Designing a nanobody against the helical face of ClpS

The surface this nanobody covers on ClpS, the ATP-dependent Clp protease adapter protein, consists of two helices and an adjoining loop. Methionines and a leucine form a hydrophobic middle, with charged side chains on either side. The structures and binding effects described here are all inferred by computation, not observed in experiments.

Target sequence: MHAPSEIRLTFNQDRPQSNEDDGSGLAVQEAKPILQAPPMYKVVLFNDDYTPMDFVVEVLETFFSLNRELATKIMLTVHTEGRAVCGLFTRDIAETKAMQVNQYARESQHPLLCEIEKDG

Starting nanobody: QVQLQESGGGLVQAGGSLRLSCAASGTIASANYTGWYRQAPGKEREFVATINRNGETFYADSVKGRFTISRDNAKNTVYLQMNSLKPEDTAVYYCAVHRKTGRYQTYWGQGTQVTVSS

Predicted complex (target, then binder):
Amino acid sequence: MHAPSEIRLTFNQDRPQSNEDDGSGLAVQEAKPILQAPPMYKVVLFNDDYTPMDFVVEVLETFFSLNRELATKIMLTVHTEGRAVCGLFTRDIAETKAMQVNQYARESQHPLLCEIEKDG
Amino acid sequence: QVQLQESGGGLVQAGGSLRLSCAASGTIASANYTGWYRQAPGKEREFVATINRNGETFYADSVKGRFTISRDNAKNTVYLQMNSLKPEDTAVYYCAVHRKTGRYQTYWGQGTQVTVSS
């Protein structure tokens, strides 16, 4: 049994639009290999037996700015697949999101676990 | 332990309608979420529709406006009315019940085939 993997939608997946910071002259369209998009990180929620489903929906709405419908779909993926991607961010943002979720869960006395994983 | 039995699948022409039923062996009135998923050949299972304990309904974008989920707590049955069916709706449809009876558990039905011919 599998939940759809496409439920890992994010709206913070911006790519850098400039290749000029580390490049040599650009007039001849020779790309410098040292210009790369920053590495992106998935923010992932993990299933547990105790965290209320509606709390997970609230977390997704609050910390990932998801509407109720998408938050509910991702929460269900956590329960059916054991884990779900909540968003894709640069490392610093992903770390901050995971920390905020874990802190909020612990303050609310829930064992909900949120971690980051390098994308790719 | 909850056992689920889907029915109502079959072959239908595009534009037609089917109503799926999922009968549960235990109460679903207290289930946190009860709903439907589908899996087409060679694809991952995807969410279709769900109804929560409060009666609030949620739908995949691909089925909004065409499918309606409902629940009859007295019969321990959840329904999926599928209208304006498209060939893309062809899949095995699975009923799922998500509930807490100490810990959270998901119970799955065996699936019912829906085939929409063009």

Numbering runs sequentially along each chain, without an antibody scheme. Mutations are always in the nanobody, and each variant is compared with the template, meaning the best design so far.

The first variant combines Y33->F and E56->D. In CDR1, Y33 rests on target M53, T72, M75 and L76 and hydrogen-bonds to D54, while E56 in CDR2 forms a salt bridge with target R68. The pair is inferior by the score, and no reliable binding pose emerges. Losing a hydroxyl or shortening the acid could each be responsible.

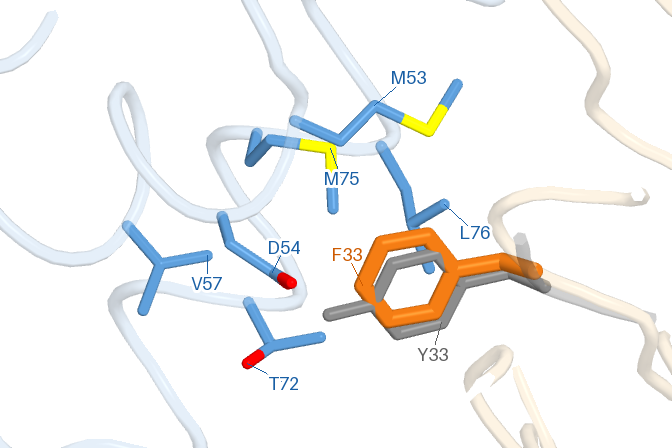
Y33->F near target M53, D54, M75 and L76, with the old side chain gray, the new one orange and target residues blue. The close-ups each come from a single predicted structure, whose polar contacts are dashed; a bond that most other predictions lack is treated as absent in the text.

F58->I changes a CDR2 ring that lies against target R68, E69 and T72. This is expected to help, and it becomes the template. I58 keeps E69 and T72 and reaches K73 in place of R68, while the binder's E56 stops packing against R68 but retains the salt bridge. A compact, branched side chain probably fits this stretch of helix more comfortably.

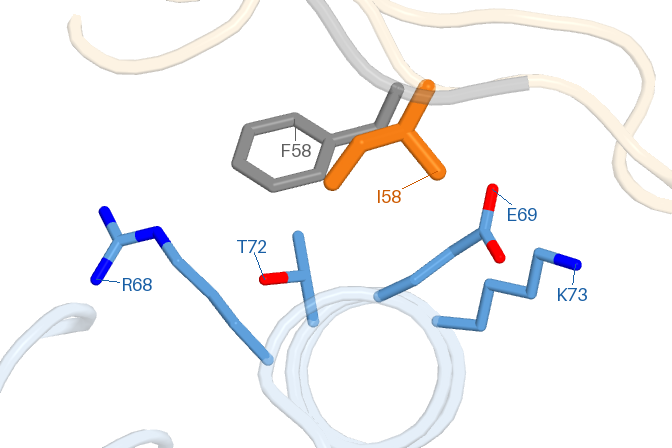
F58->I beside target R68, E69, T72 and K73.

Y33->F alone removes just the hydroxyl from the tyrosine that bonds to target D54. The variant is expected to be a much weaker binder. It has no dependable pose, which suggests that the ring is not enough and that the polar tip matters beside the target's aspartate.

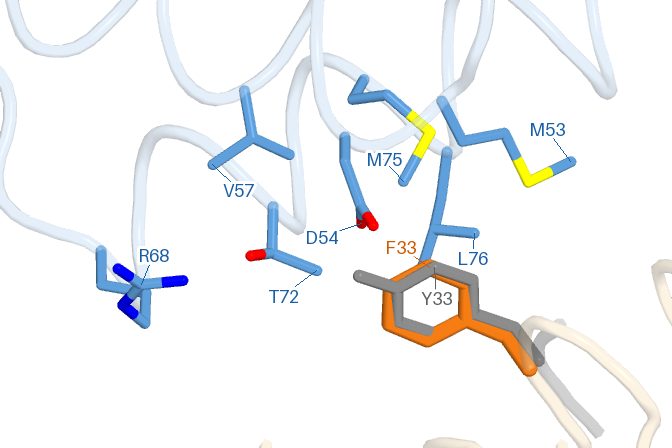
Y33->F among target M53, D54, T72, M75 and L76.

Next come E56->Y, I58->N and T106->R. E56 pairs with target R68, I58 lies along E69, T72 and K73, and T106 in CDR3 only grazes H79. By the score, the combination is far inferior, with no convincing placement. It gives up both a charge pair and a nonpolar contact, but the blame cannot be divided.

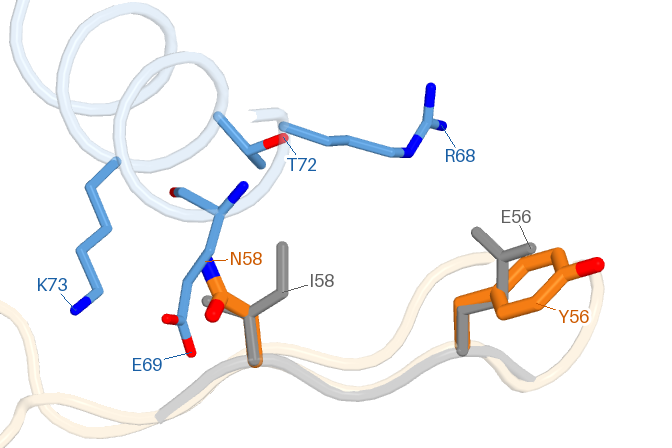
I58->N and E56->Y laid onto the template's pose, near target R68, E69, T72 and K73.

Another variant makes Y33->T, N52->G and Y59->W. Y33 covers the hydrophobic middle, N52 has no consistent target contact, and Y59 has a backbone-mediated hydrogen bond to target K73. These mutations are expected to hurt badly, and the pose becomes uncertain. Threonine is probably too short to replace tyrosine, though the others may contribute.

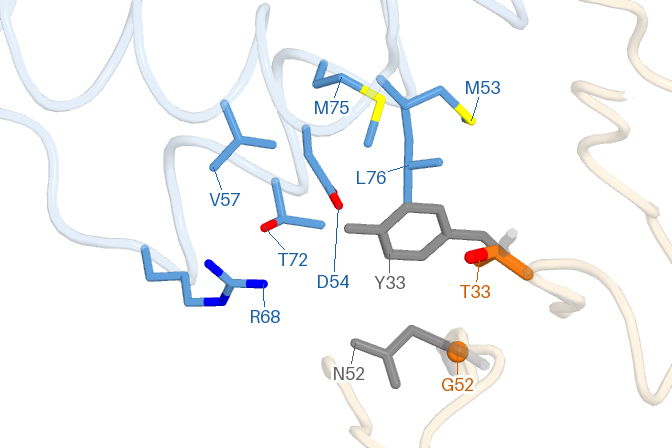
Y33->T and N52->G laid onto the template's pose, near target M53, D54, R68 and L76.

I58->P puts proline where isoleucine touches target E69, T72 and K73. The result is inferior by the score. P58 still meets E69 and T72, but target K73 loses its contacts with binder positions 58, 59 and 61, including the salt bridge to D61. Proline's constrained backbone may shift the segment that holds this lysine.

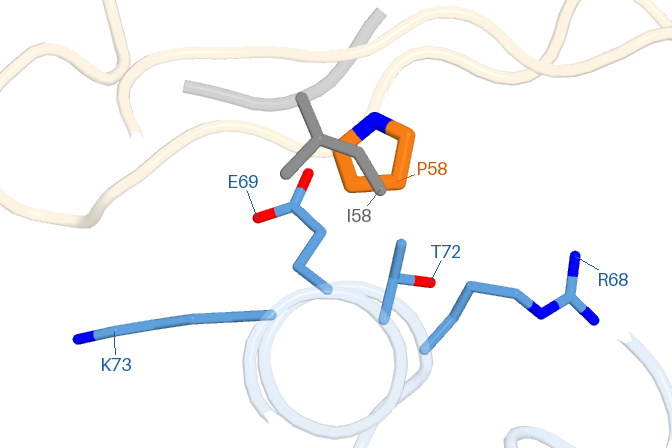
I58->P beside target E69, T72 and K73.

Y33->F is then paired with I58->L, altering the partner of target D54 and the residue over E69, T72 and K73. A much weaker binder is expected, and no trustworthy pose is found. Y33->F is damaging enough by itself, so this says little about leucine.

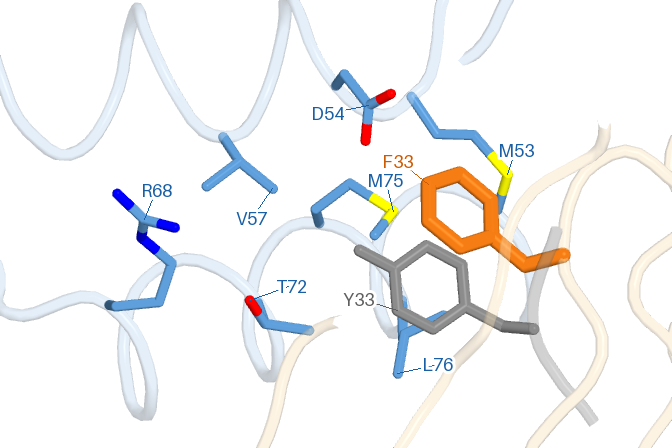
Y33->F with target M53, D54, M75 and L76.

In CDR3, Y104->D replaces a ring that spreads over target D49 through M53 and H79, at a position joined backbone to backbone with D49. The variant is superior by the score and becomes the template. D104 hydrogen-bonds to target N47 and H79. Elsewhere in the binder, H98 gains contact with H79, K100 bonds to N47 and the D48 backbone, and R103 stops packing on D49. The new polar contacts seem to outweigh the lost ring and the like charge of nearby target D49.

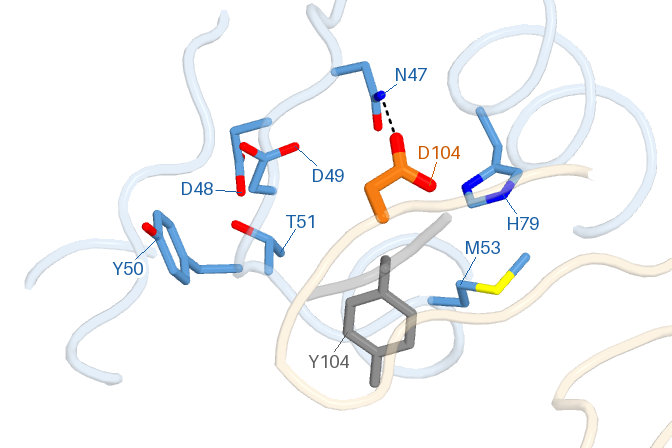
Y104->D near target N47, D49, M53 and H79.

Y33->V puts a small hydrophobic residue in place of the ring on target M53, T72, M75 and L76. It is expected to hurt severely, and the model cannot settle on a pose. Valine likely leaves that patch underfilled, and it offers target D54 no hydrogen bond.

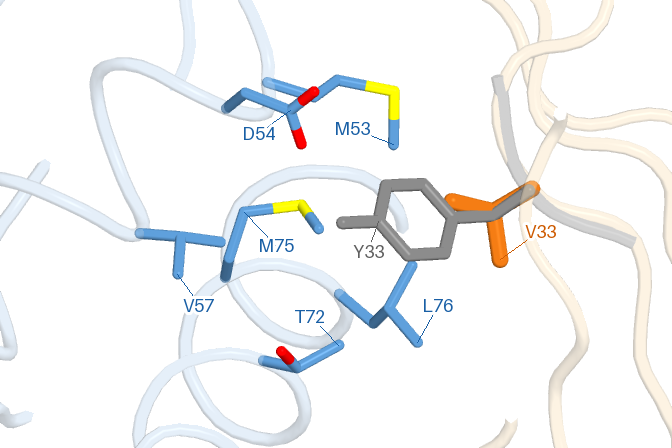
Y33->V laid onto the template's pose, with target M53, D54, M75 and L76.

The following variant carries Y33->F, I58->F and D104->Y, at positions that contact target D54, K73 and H79, respectively. It is far inferior by the score and lacks a credible pose. That is consistent with the single mutations, since it undoes both gains and removes the Y33 hydroxyl.

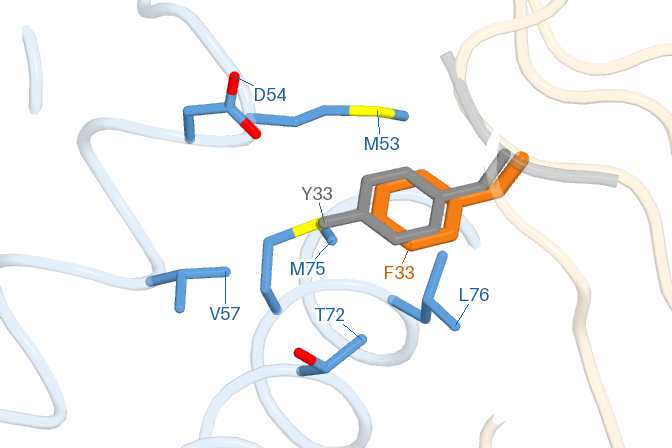
Y33->F beside target M53, D54, T72 and L76.

T50->D changes a small CDR2 residue that sits against target L76. This variant is expected to be a far weaker binder, with no reliable docking. Burying a carboxylate against leucine probably costs it water without supplying a partner.

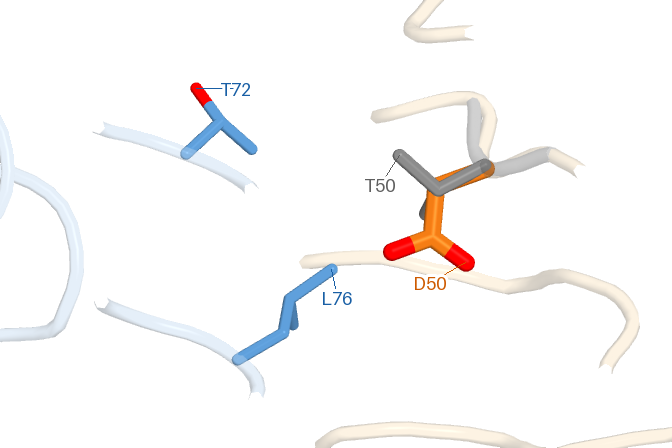
T50->D laid onto the template's pose, next to target T72 and L76.

Y33->R, I58->H and T106->N come together. Y33 covers the methionine patch, I58 lies by target K73, and T106 now hydrogen-bonds to target H79. The score rates the trio as far inferior, and its placement is unresolved. Arginine could in principle pair with target D54, but may be a poor substitute for a ring on hydrophobic surface. No mutation is isolated here.

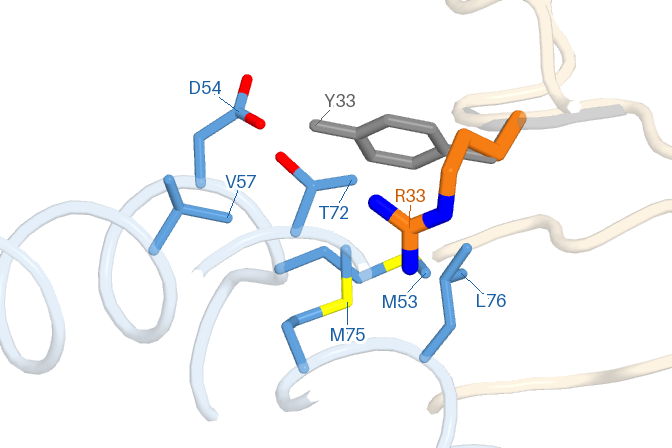
Y33->R laid onto the template's pose, near target M53, D54, M75 and L76.

H98->W and D104->I both alter CDR3, where H98 touches target M53, L76 and H79, and D104 bonds to N47 and H79. Together they are expected to hurt greatly. No firm pose results, so there are no new contacts to explain why.

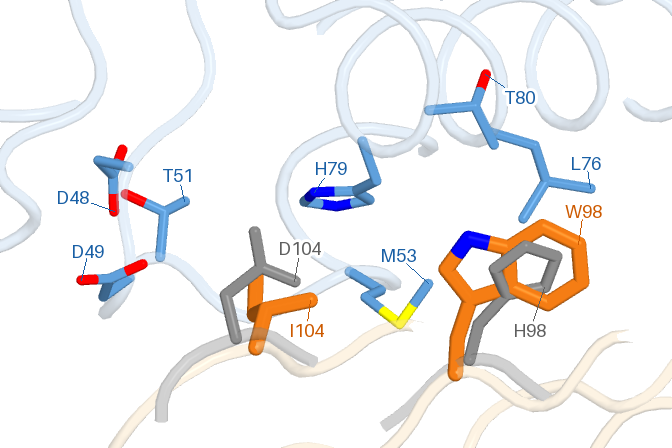
H98->W and D104->I near target D49, M53, L76 and H79.

Y33->G and H98->R replace the two rings that share target M53 and L76. Much weaker binding is expected, and the pose is again uncertain. Removing one side chain and adding a charge beside it plausibly leaves the hydrophobic middle poorly covered.

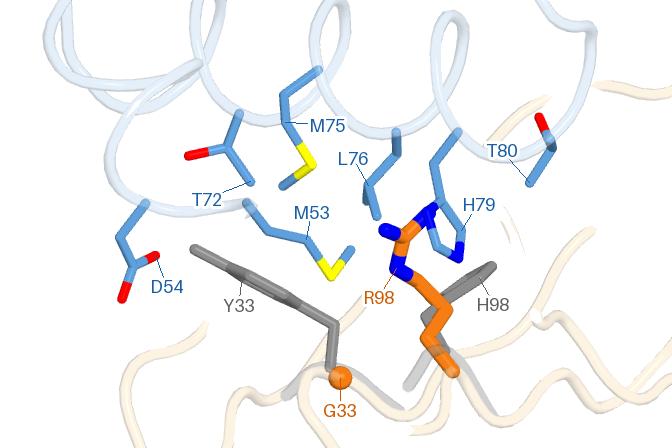
H98->R and Y33->G laid onto the template's pose, with target M53, D54, L76 and H79.

K100->Q is combined with D104->I. K100 bonds to target N47 and the backbone of D48 and T51, while D104 bonds to N47 and H79 close to D49. This pair is expected to be a stronger binder and is the new template. Q100 bonds to the backbone of target T51 and M53. I104 packs against D49, M53 and H79 and restores the backbone bond to D49. The binder's R103 now packs and pairs with D49, and framework Y37 reaches target T80.

Relieving the repulsion with target D49 may contribute, though neither mutation is tested alone. The gain comes despite losing the Y33 bond to target D54 and the E56 bridge to R68, so neither is indispensable in every pose.

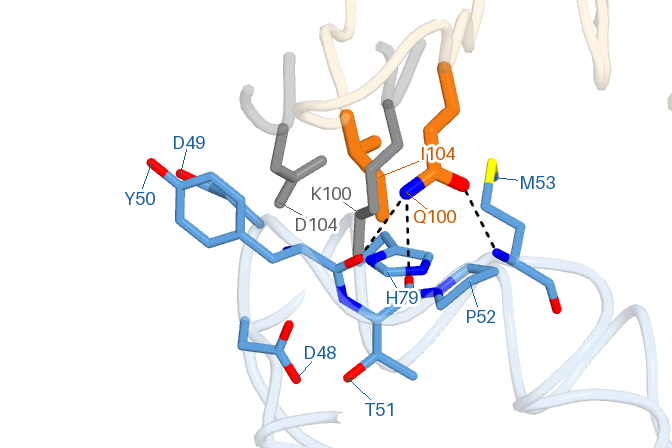
K100->Q and D104->I near target D49, T51, P52, M53 and H79.

Y33->Q, E56->Y and Y59->K follow. Y33 still covers the hydrophobic middle, E56 currently has no stable partner, and Y59 keeps its bond to target K73. The variant is far inferior by the score, without a believable pose. Loss of the ring at 33 is a likely cause, although it is not isolated.

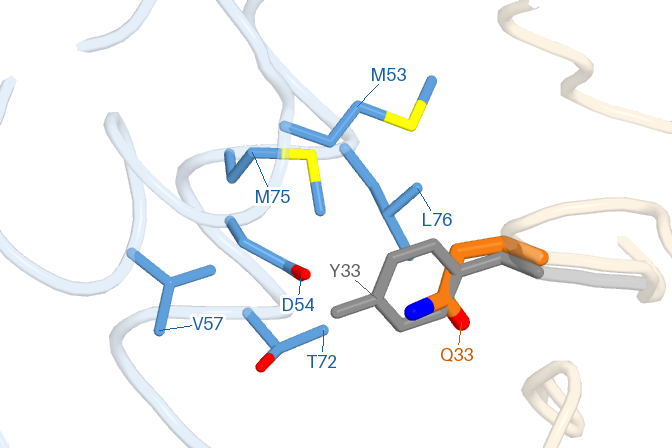
Y33->Q among target M53, D54, M75 and L76.

Another combination is N32->D, H98->W and Q100->K. N32 touches target M53, H98 touches M53 and L76, and Q100 bonds to the T51 and M53 backbone. These mutations are expected to help, and all three enter the template. W98 spans target M53, L76, H79 and T80, K100 rests on Y50, and D32 only brushes M53. The Y33 bond to target D54 returns, though binder D61 moves near the like-charged target E69.

Broader coverage by tryptophan is an appealing explanation, but W98, K100 and I104 were also together in the H98->W, D104->I variant that fared badly. The only sequence difference is D32, so it apparently matters in this background, for reasons its faint contact does not reveal.

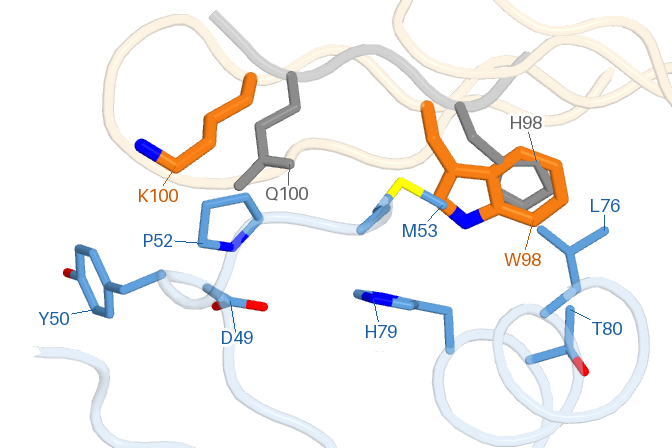
H98->W and Q100->K near target Y50, M53, L76, H79 and T80.

R103->H replaces the CDR3 arginine that lies on target D49 and Y50 and forms a salt bridge with D49. It is expected to hurt substantially. H103 touches both residues, but the bridge disappears, as do the Y37 and W108 contacts with target T80 and the W98 contact with H79. Shorter, mostly neutral histidine probably cannot anchor the loop as arginine does.

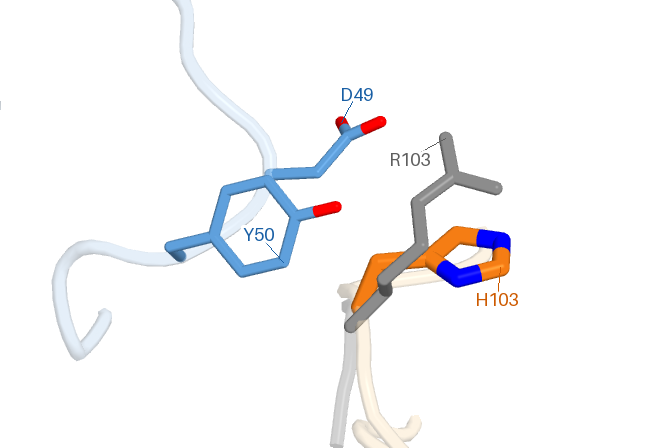
R103->H beside target D49 and Y50.

Y59->R and I104->H change the residue bonded to target K73 and the one nestled against D49, M53 and H79. A much weaker binder is expected. R59 scarcely reaches target E69, and K73 loses its links to binder positions 58, 59 and 61. H104 bonds to target N47 and H79 but gives up M53 and the D49 backbone bond. Both ends of the interface change, so either mutation could be at fault.

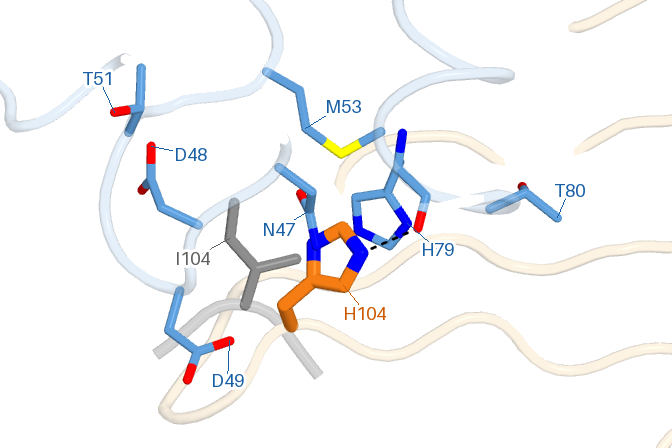
I104->H near target N47, D49, M53 and H79.

The best design overall carries N32->D, F58->I, H98->W and Y104->I, with position 100 back at lysine. It is far superior to the start by the score, and its interface is predicted with confidence.

Final nanobody: QVQLQESGGGLVQAGGSLRLSCAASGTIASADYTGWYRQAPGKEREFVATINRNGETIYADSVKGRFTISRDNAKNTVYLQMNSLKPEDTAVYYCAVWRKTGRIQTYWGQGTQVTVSS

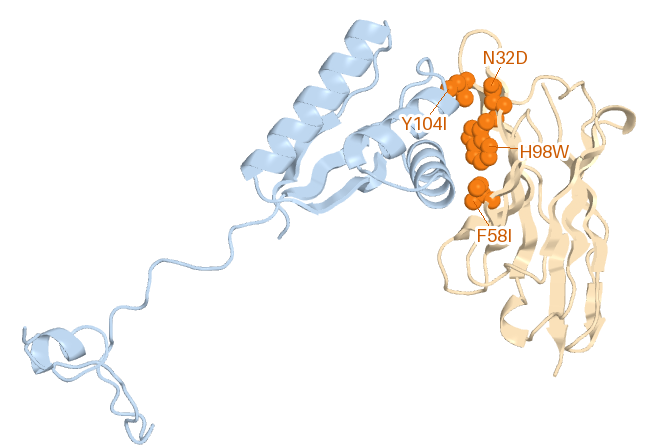
The final complex, with the target pale blue, the binder pale orange and side chains that differ from the start as orange spheres.

For this target, the predictions favor covering M53, M75 and L76 with large rings. The clearest preference is tyrosine at binder position 33, within reach of target D54. W98 extends the cover to target H79 and T80, though it is favored only in a design that also has D32. Binder F47 and a small, uncharged residue at 50 sit over target L76, while Y37 and W108 meet T80.

At one edge, they favor isoleucine at binder 58, with Y59 and D61 holding target K73, K64 pairing with E69, and E56 with R68. At the other, they favor R103 against target D49. Binder 104 is more tolerant, accepting aspartate or, with suitable neighbors, isoleucine. The changes to avoid are replacing Y33, putting an acid at 50 or proline at 58, and removing the positive charge at 103.